The target is a chemoreceptor zinc-binding domain-containing protein from Bacteroidota.

Target sequence: MESKVYNISELQFEHRLWKSEMKIIIGELNVYQKWLGCMGQKSHSVEFQKKIEKFQNKFVIQKTHFDSFNDKINSRDNFINSLEKEQSKNVSKENITDHSNLRSDINYALKLYKELTADYKIFCESAEF

Starting binder: MTLTEILLNREKILKLKKEAKKTGDMDKVLEEAFPAGLIDLARDLFEAFDKAEDDDDDDDDDD

This is the structural model for those sequences.
């Protein structure tokens, strides 16, 4: 019946990896926002200022996404920690499916982040002197 | 090499941070790699990456 048992440690390990990556990304986004602010002070072009605002909005949206993932991971950690307290060997199939869905969502967000930073690099290079 | 290429290159930032840790002179590494206007931003990246490492830190030498 329930023939496959996922180790709680494996779920917790992947949670730690995701939180570490998202800490790096949030730190990068904070720096990119500061850099964007500095660029906005150097030029008064309407077209340039519109691009500044567009990237500012995208960075805020990305930070919100990664904050939301962090909240989801923390909730999952709290639940998994309670399973350890009860000495349960088995994680439910629903929990495993939820983890797999979260993995898919995180991987997609990471892909969008890479695309955003590539666009930002091109923008920064076009704005350099 | 443009400053944008360095600041937006996670691997280059990690390499510089590792060099700063090895030499014990972060200010020198930052001053040689970045103009004065970007040093604070690069320092912020070093700090963010250090926080991310503290969650899983072994004393690993990746020389």
């Amino acid at each position: 019946m329930e023939s496959k048992v996922y180790n709680i440690s494996e779920l917790q390990f992947e949670h730690r990896l995701w939180k570490s990556e998202m800490k790096i990304i949030i730190g990068e986004l904070n720096v990119y926002q500061k850099w964007l602010g500095c660029m906005g002070q150097k030029s008064h072009s309407v077209e340039f200022q519109k691009k500044i605002e567009k990237f500012q909005n995208k960075f805020v949206i990305q930070k919100t996404h990664f904050d939301s993932f962090n909240d989801k991971i923390n909730s999952r950690d709290n639940f998994i920690n309670s399973l350890e307290k009860e000495q349960s060997k088995n994680v439910s199939k629903e929990n495993i499916t939820d983890h797999s869905n979260l993995r898919s969502d995180i991987n997609y967000a990471l892909k969008l982040y890479k695309e955003l930073t590539a666009d930002y690099k091109i923008f920064c290079e076009s704005a350099e002197f | 090499m443009t400053l944008t290429e360095i600041l937006l290159n996670r691997e280059k930032i990690l390499k510089l941070k590792k060099e700063a840790k090895k030499t014990g002179d972060m200010d020198k590494v930052l001053e040689e790699a970045f103009p004065a206007g970007l040093i604070d931003l690069a320092r912020d990246l070093f700090e963010a990456f250090d926080k991310a490492e503290d969650d899983d830190d072994d004393d690993d030498d990746d020389d």

Every structure and every verdict on binding here is a computed prediction, not a measurement.

The first step, R10F, replaces a binder arginine that forms salt bridges with the target's E21 and E28 and rests against its I24. The variant shows a large predicted loss in affinity relative to the starting template. No reliable complex emerges, probably because a phenyl ring cannot pair with the glutamates.

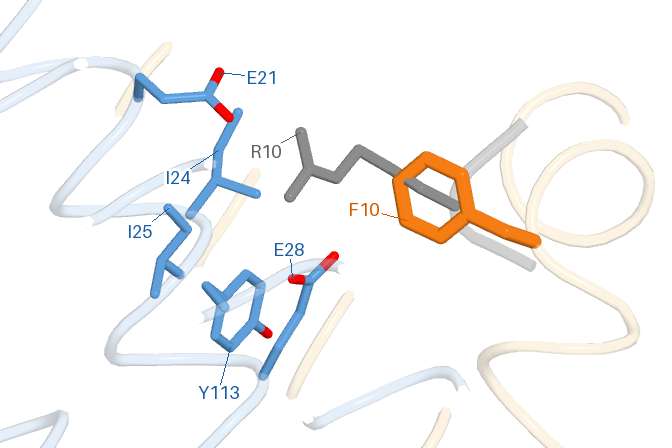
R10F overlaid on the template's pose, with the old side chain gray, the new one orange and target residues, including E21, I24 and E28, blue. These views use one predicted model apiece and draw its polar contacts as dashes; the discussion ignores those that don't recur across predictions.

A52R lengthens a small side chain in binder helix 4 that sits against target K23 and I24. With it, the binder is expected to bind far less avidly. The variant cannot be placed with confidence; arginine plausibly crowds the site and brings positive charge close to the lysine.

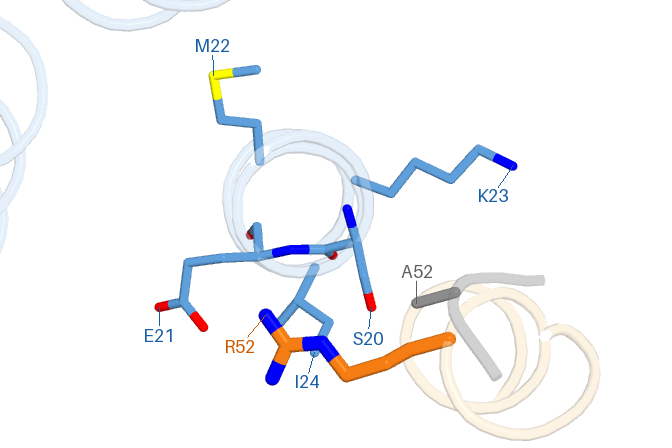
A52R overlaid on the template's pose, beside target S20, K23 and I24.

On the same helix, F49D puts an acid in place of a ring lying on target I24 and E28. After this mutation, the binder is predicted to bind much more loosely. Its position becomes uncertain, as might follow from losing nonpolar contact and facing E28 with a like charge.

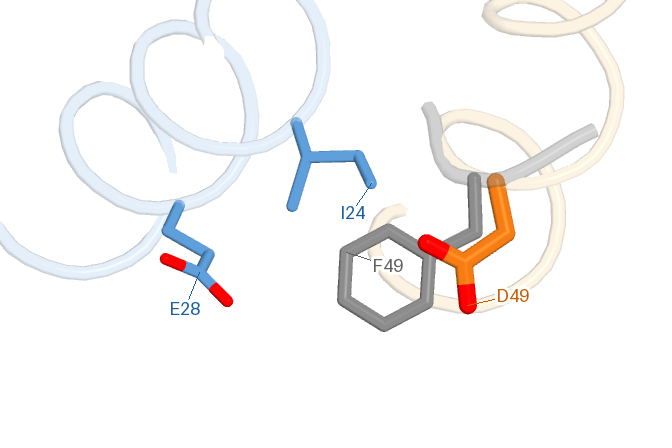
F49D overlaid on the template's pose, with target I24 and E28.

K51E reverses the charge of a helix 4 residue that only grazes target K23. If it were made, binding would be expected to stay about the same, and the template is kept. The glutamate also just brushes K23, apparently too lightly for its charge to matter.

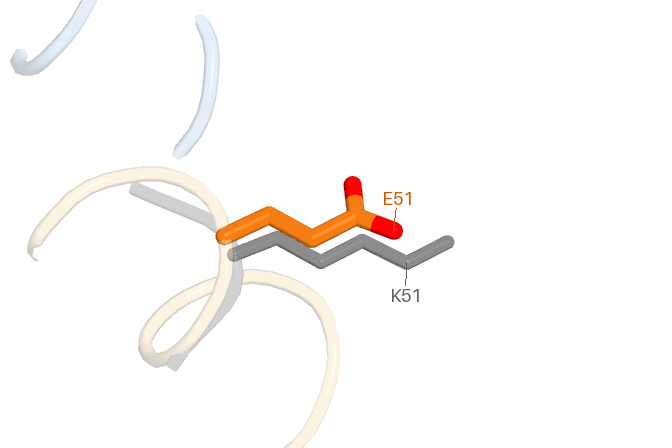
K51E, with no target residue near enough to draw.

A48G removes the binder methyl group that rests on target G27. The computed result is a large loss in affinity, with no dependable pose. Alanine may fill the hollow left by the target's glycine, and a glycine in the binder may also destabilize helix 4.

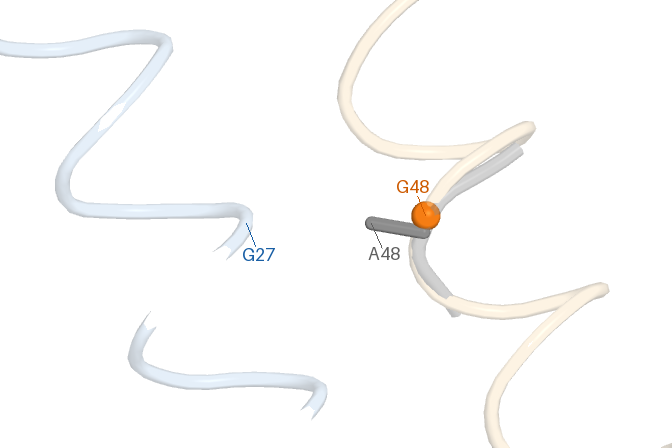
A48G opposite target G27.

In binder helix 1, T4R alters a threonine that skims target K121, C124 and E125. With arginine there, the binder is predicted to hold the target far less avidly. No convincing arrangement is found, so bulk or repulsion from K121 can only be suggested as the cause.

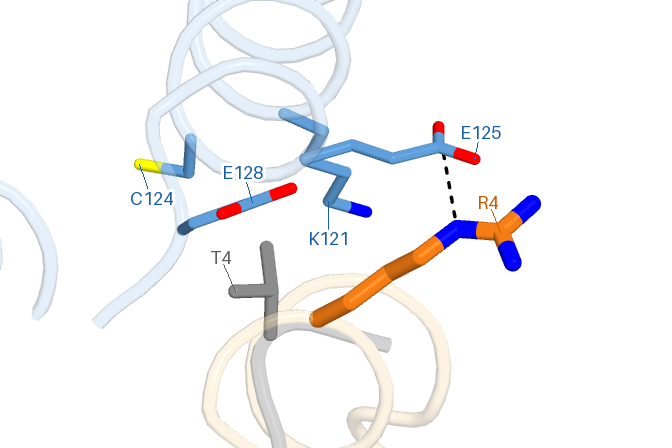
T4R near target K121, C124, E125 and E128.

L45M exchanges a helix 4 leucine nestled against target E28 and V31. After the exchange, the binder is predicted to bind more tightly, and this variant becomes the template. M45 keeps the same partners, while helix 1 gains contacts: L3 meets target W35, L7 makes a backbone hydrogen bond to target Y32, and L8 reaches target T117. The flexible, unbranched methionine may let the whole binder settle more closely.

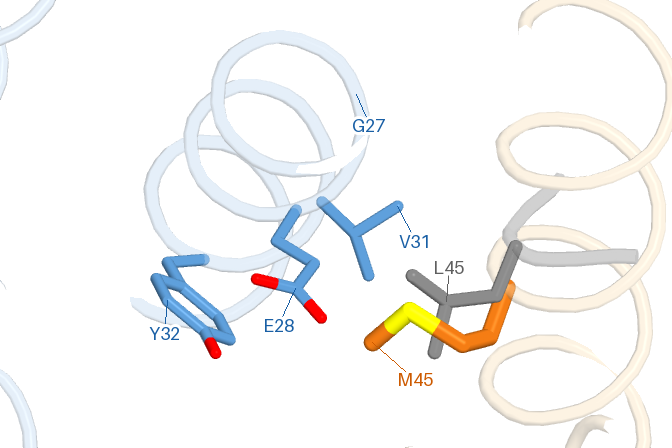
L45M among target G27, E28, V31 and Y32.

D56S shortens a helix 4 residue that hydrogen-bonds to target S20. Modelled binding is much as before, and the mutation is not carried forward. Serine makes only glancing contact with target S20 and K23, which suggests that the hydrogen bond contributes little.

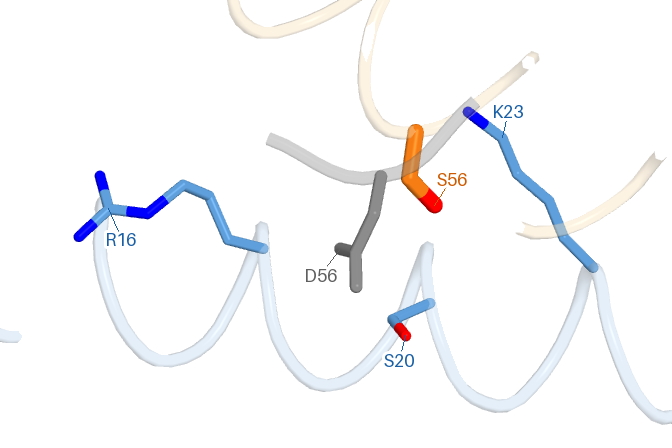
D56S with target R16, S20 and K23.

R10Y returns to the binder arginine that bridges target E21 and E28. This variant has a large predicted drop in affinity and no trustworthy placement. Tyrosine's hydroxyl can donate a hydrogen bond, but that seems a poor substitute for a positive charge.

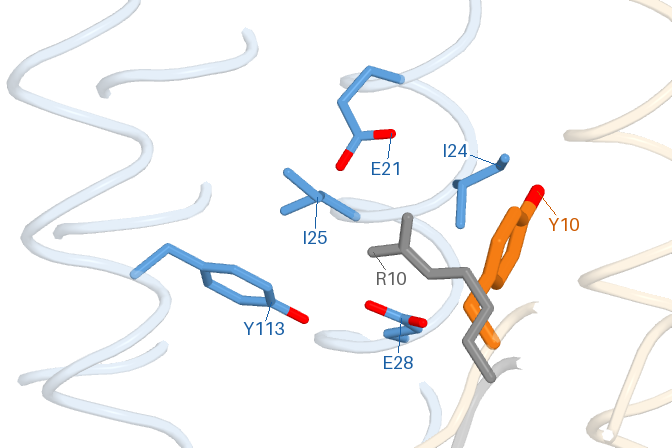
R10Y overlaid on the template's pose, near target E21, I24 and E28.

D57W installs a large ring at a helix 4 position with no consistent target contact. With it, the binder is expected to bind about as before, so the template stands. W57 leans on target R16, while binder L7 loses contact with target Y120. The changes may offset each other, or both may be minor.

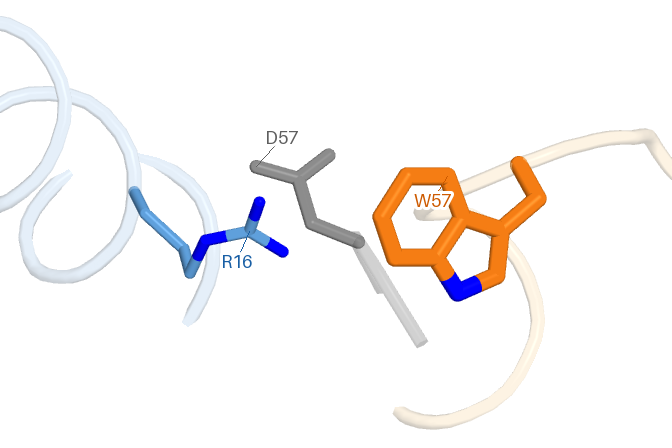
D57W beside target R16, with the template overlaid on the variant's pose.

L8F enlarges a helix 1 leucine that touches target T117 and K121. After this step, the binder is predicted to bind much more tightly, and F8 joins M45 in the template. The ring lies against target Y32, Y120 and K121. Binder L7 trades target Y120 for W35, and binder D44 loses contact with target V31. Phenylalanine probably fills the space among the tyrosines and the lysine's hydrocarbon stem better than leucine does.

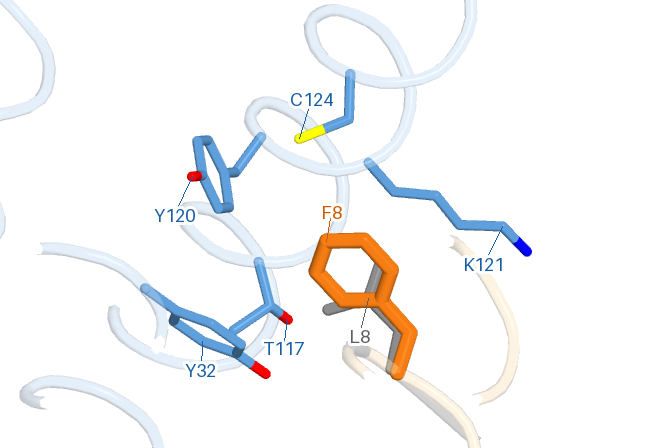
L8F among target Y32, T117, Y120 and K121.

F49R puts a positive side chain where the binder's ring covers target I24 and E28. If it were made, binding would be expected to suffer, so F49 stays. R49 lies along E28 and forms a salt bridge with it, but misses I24. Binder R10 also loses target I24, and binder A52 loses target K23. The new charge pair apparently does not repay the lost packing.

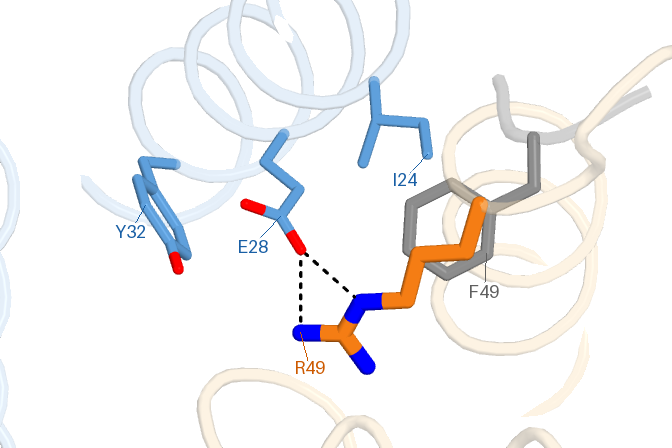
F49R with target I24, E28 and Y32.

F8Y adds a hydroxyl to the binder ring seated among target Y32, Y120 and K121. The predicted result is a large loss in affinity, with no well-defined complex. The site may be too snug for the hydroxyl, or may bury it without a hydrogen-bond partner.

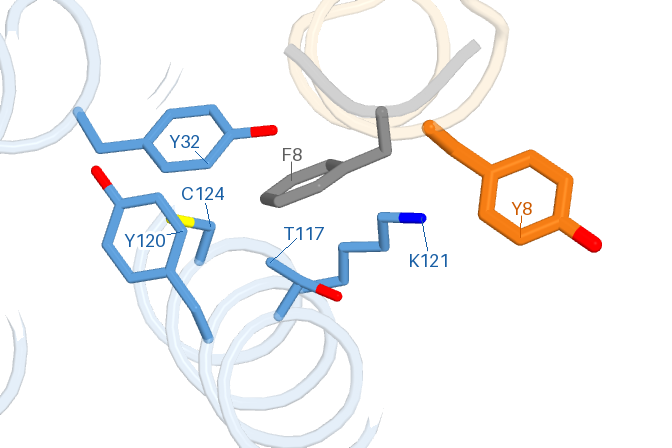
F8Y among target Y32, T117, Y120 and K121.

T4Q changes the binder threonine that now rests on target K121. With glutamine, the binder is expected to bind much as it did, and the template keeps T4. Q4 contacts target E125 and hydrogen-bonds to target E128, while binder D55 loses a salt bridge with target K23. Since a longer neutral side chain is tolerated, arginine's trouble here may have been its charge or still greater size.

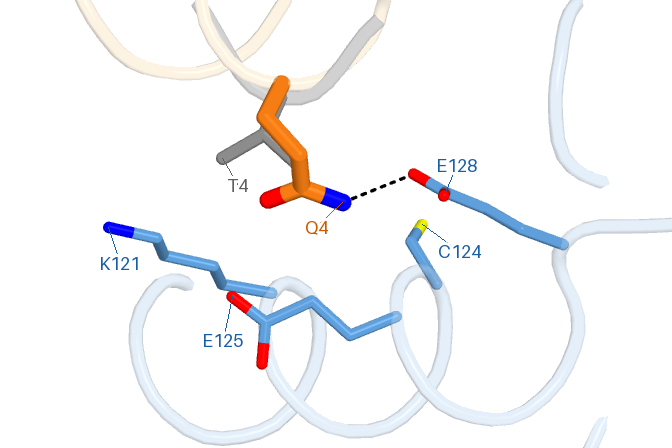
T4Q near target K121, C124, E125 and E128.

R10H places histidine where the binder's arginine pairs with target E21 and E28 and touches I24. After this mutation, the binder is predicted to bind far more loosely. H10 manages only a hydrogen bond to E28. Binder F8 gains target T117, but binder T4 and F49 lose target K121 and E28, respectively. Like phenylalanine and tyrosine, the mostly neutral histidine seems to lack the charge and reach to engage both glutamates.

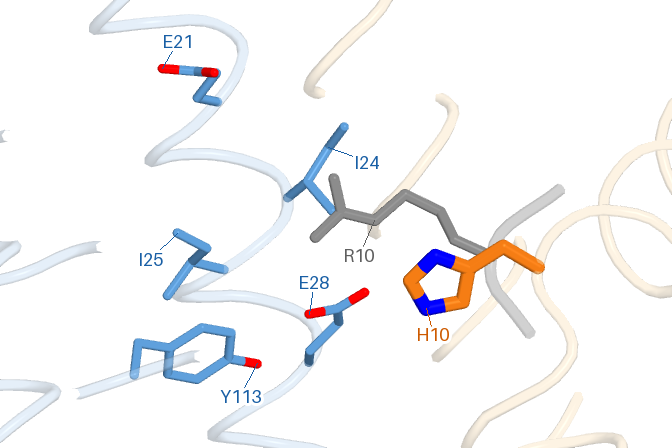
R10H near target E21, I24 and E28.

E5D shortens a helix 1 acid that has no persistent contact with the target. If it were made, binding would be expected to improve, and it is carried forward. D5 has no lasting partner either, so the contacts do not explain the gain. E5 lay near target E125 in the starting design, but reduced repulsion is only a guess.

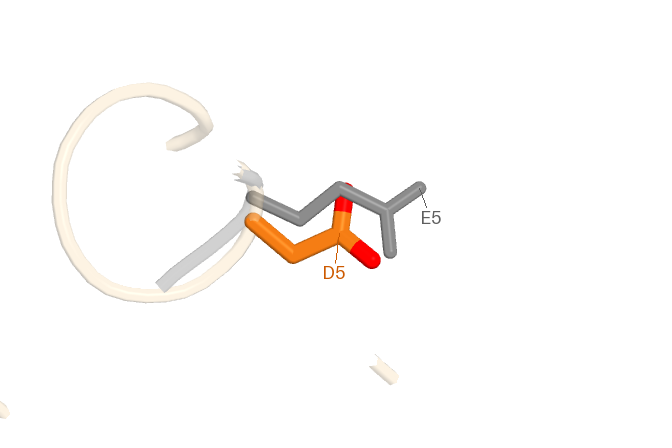
E5D, with no target residue near enough to draw.

The best design combines E5D, L8F and L45M, and is predicted to bind far better than the starting binder, with a confidently modelled interface.

Final binder: MTLTDILFNREKILKLKKEAKKTGDMDKVLEEAFPAGLIDLARDMFEAFDKAEDDDDDDDDDD

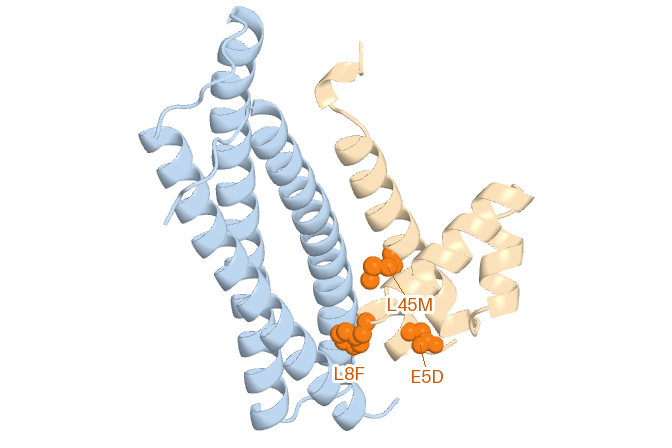
The final complex, with the target pale blue, the binder pale orange and side chains that differ from the start as orange spheres.

The predictions favor a binder with arginine at position 10, reaching target E21 and E28, and phenylalanine at both 8 and 49, the first against target Y32, Y120 and K121 and the second over target I24 and E28. They prefer methionine to leucine at 45, beside target E28 and V31, and favor keeping alanine at 48 and 52, where helix 4 passes target G27, K23 and I24. Binder L3, L7, L38 and L41 gather around target W35, and binder D44 pairs with target K34, though none of these positions was varied. Aspartate is preferred to glutamate at 5, for unclear reasons.

The binder mutations to avoid are aromatic rings at 10, tyrosine at 8, a charge of either sign at 49, glycine at 48, and arginine at 4 or 52. Binder positions 51, 56 and 57 tolerate the changes tried, as does position 4 with glutamine, but none of these brings a predicted gain.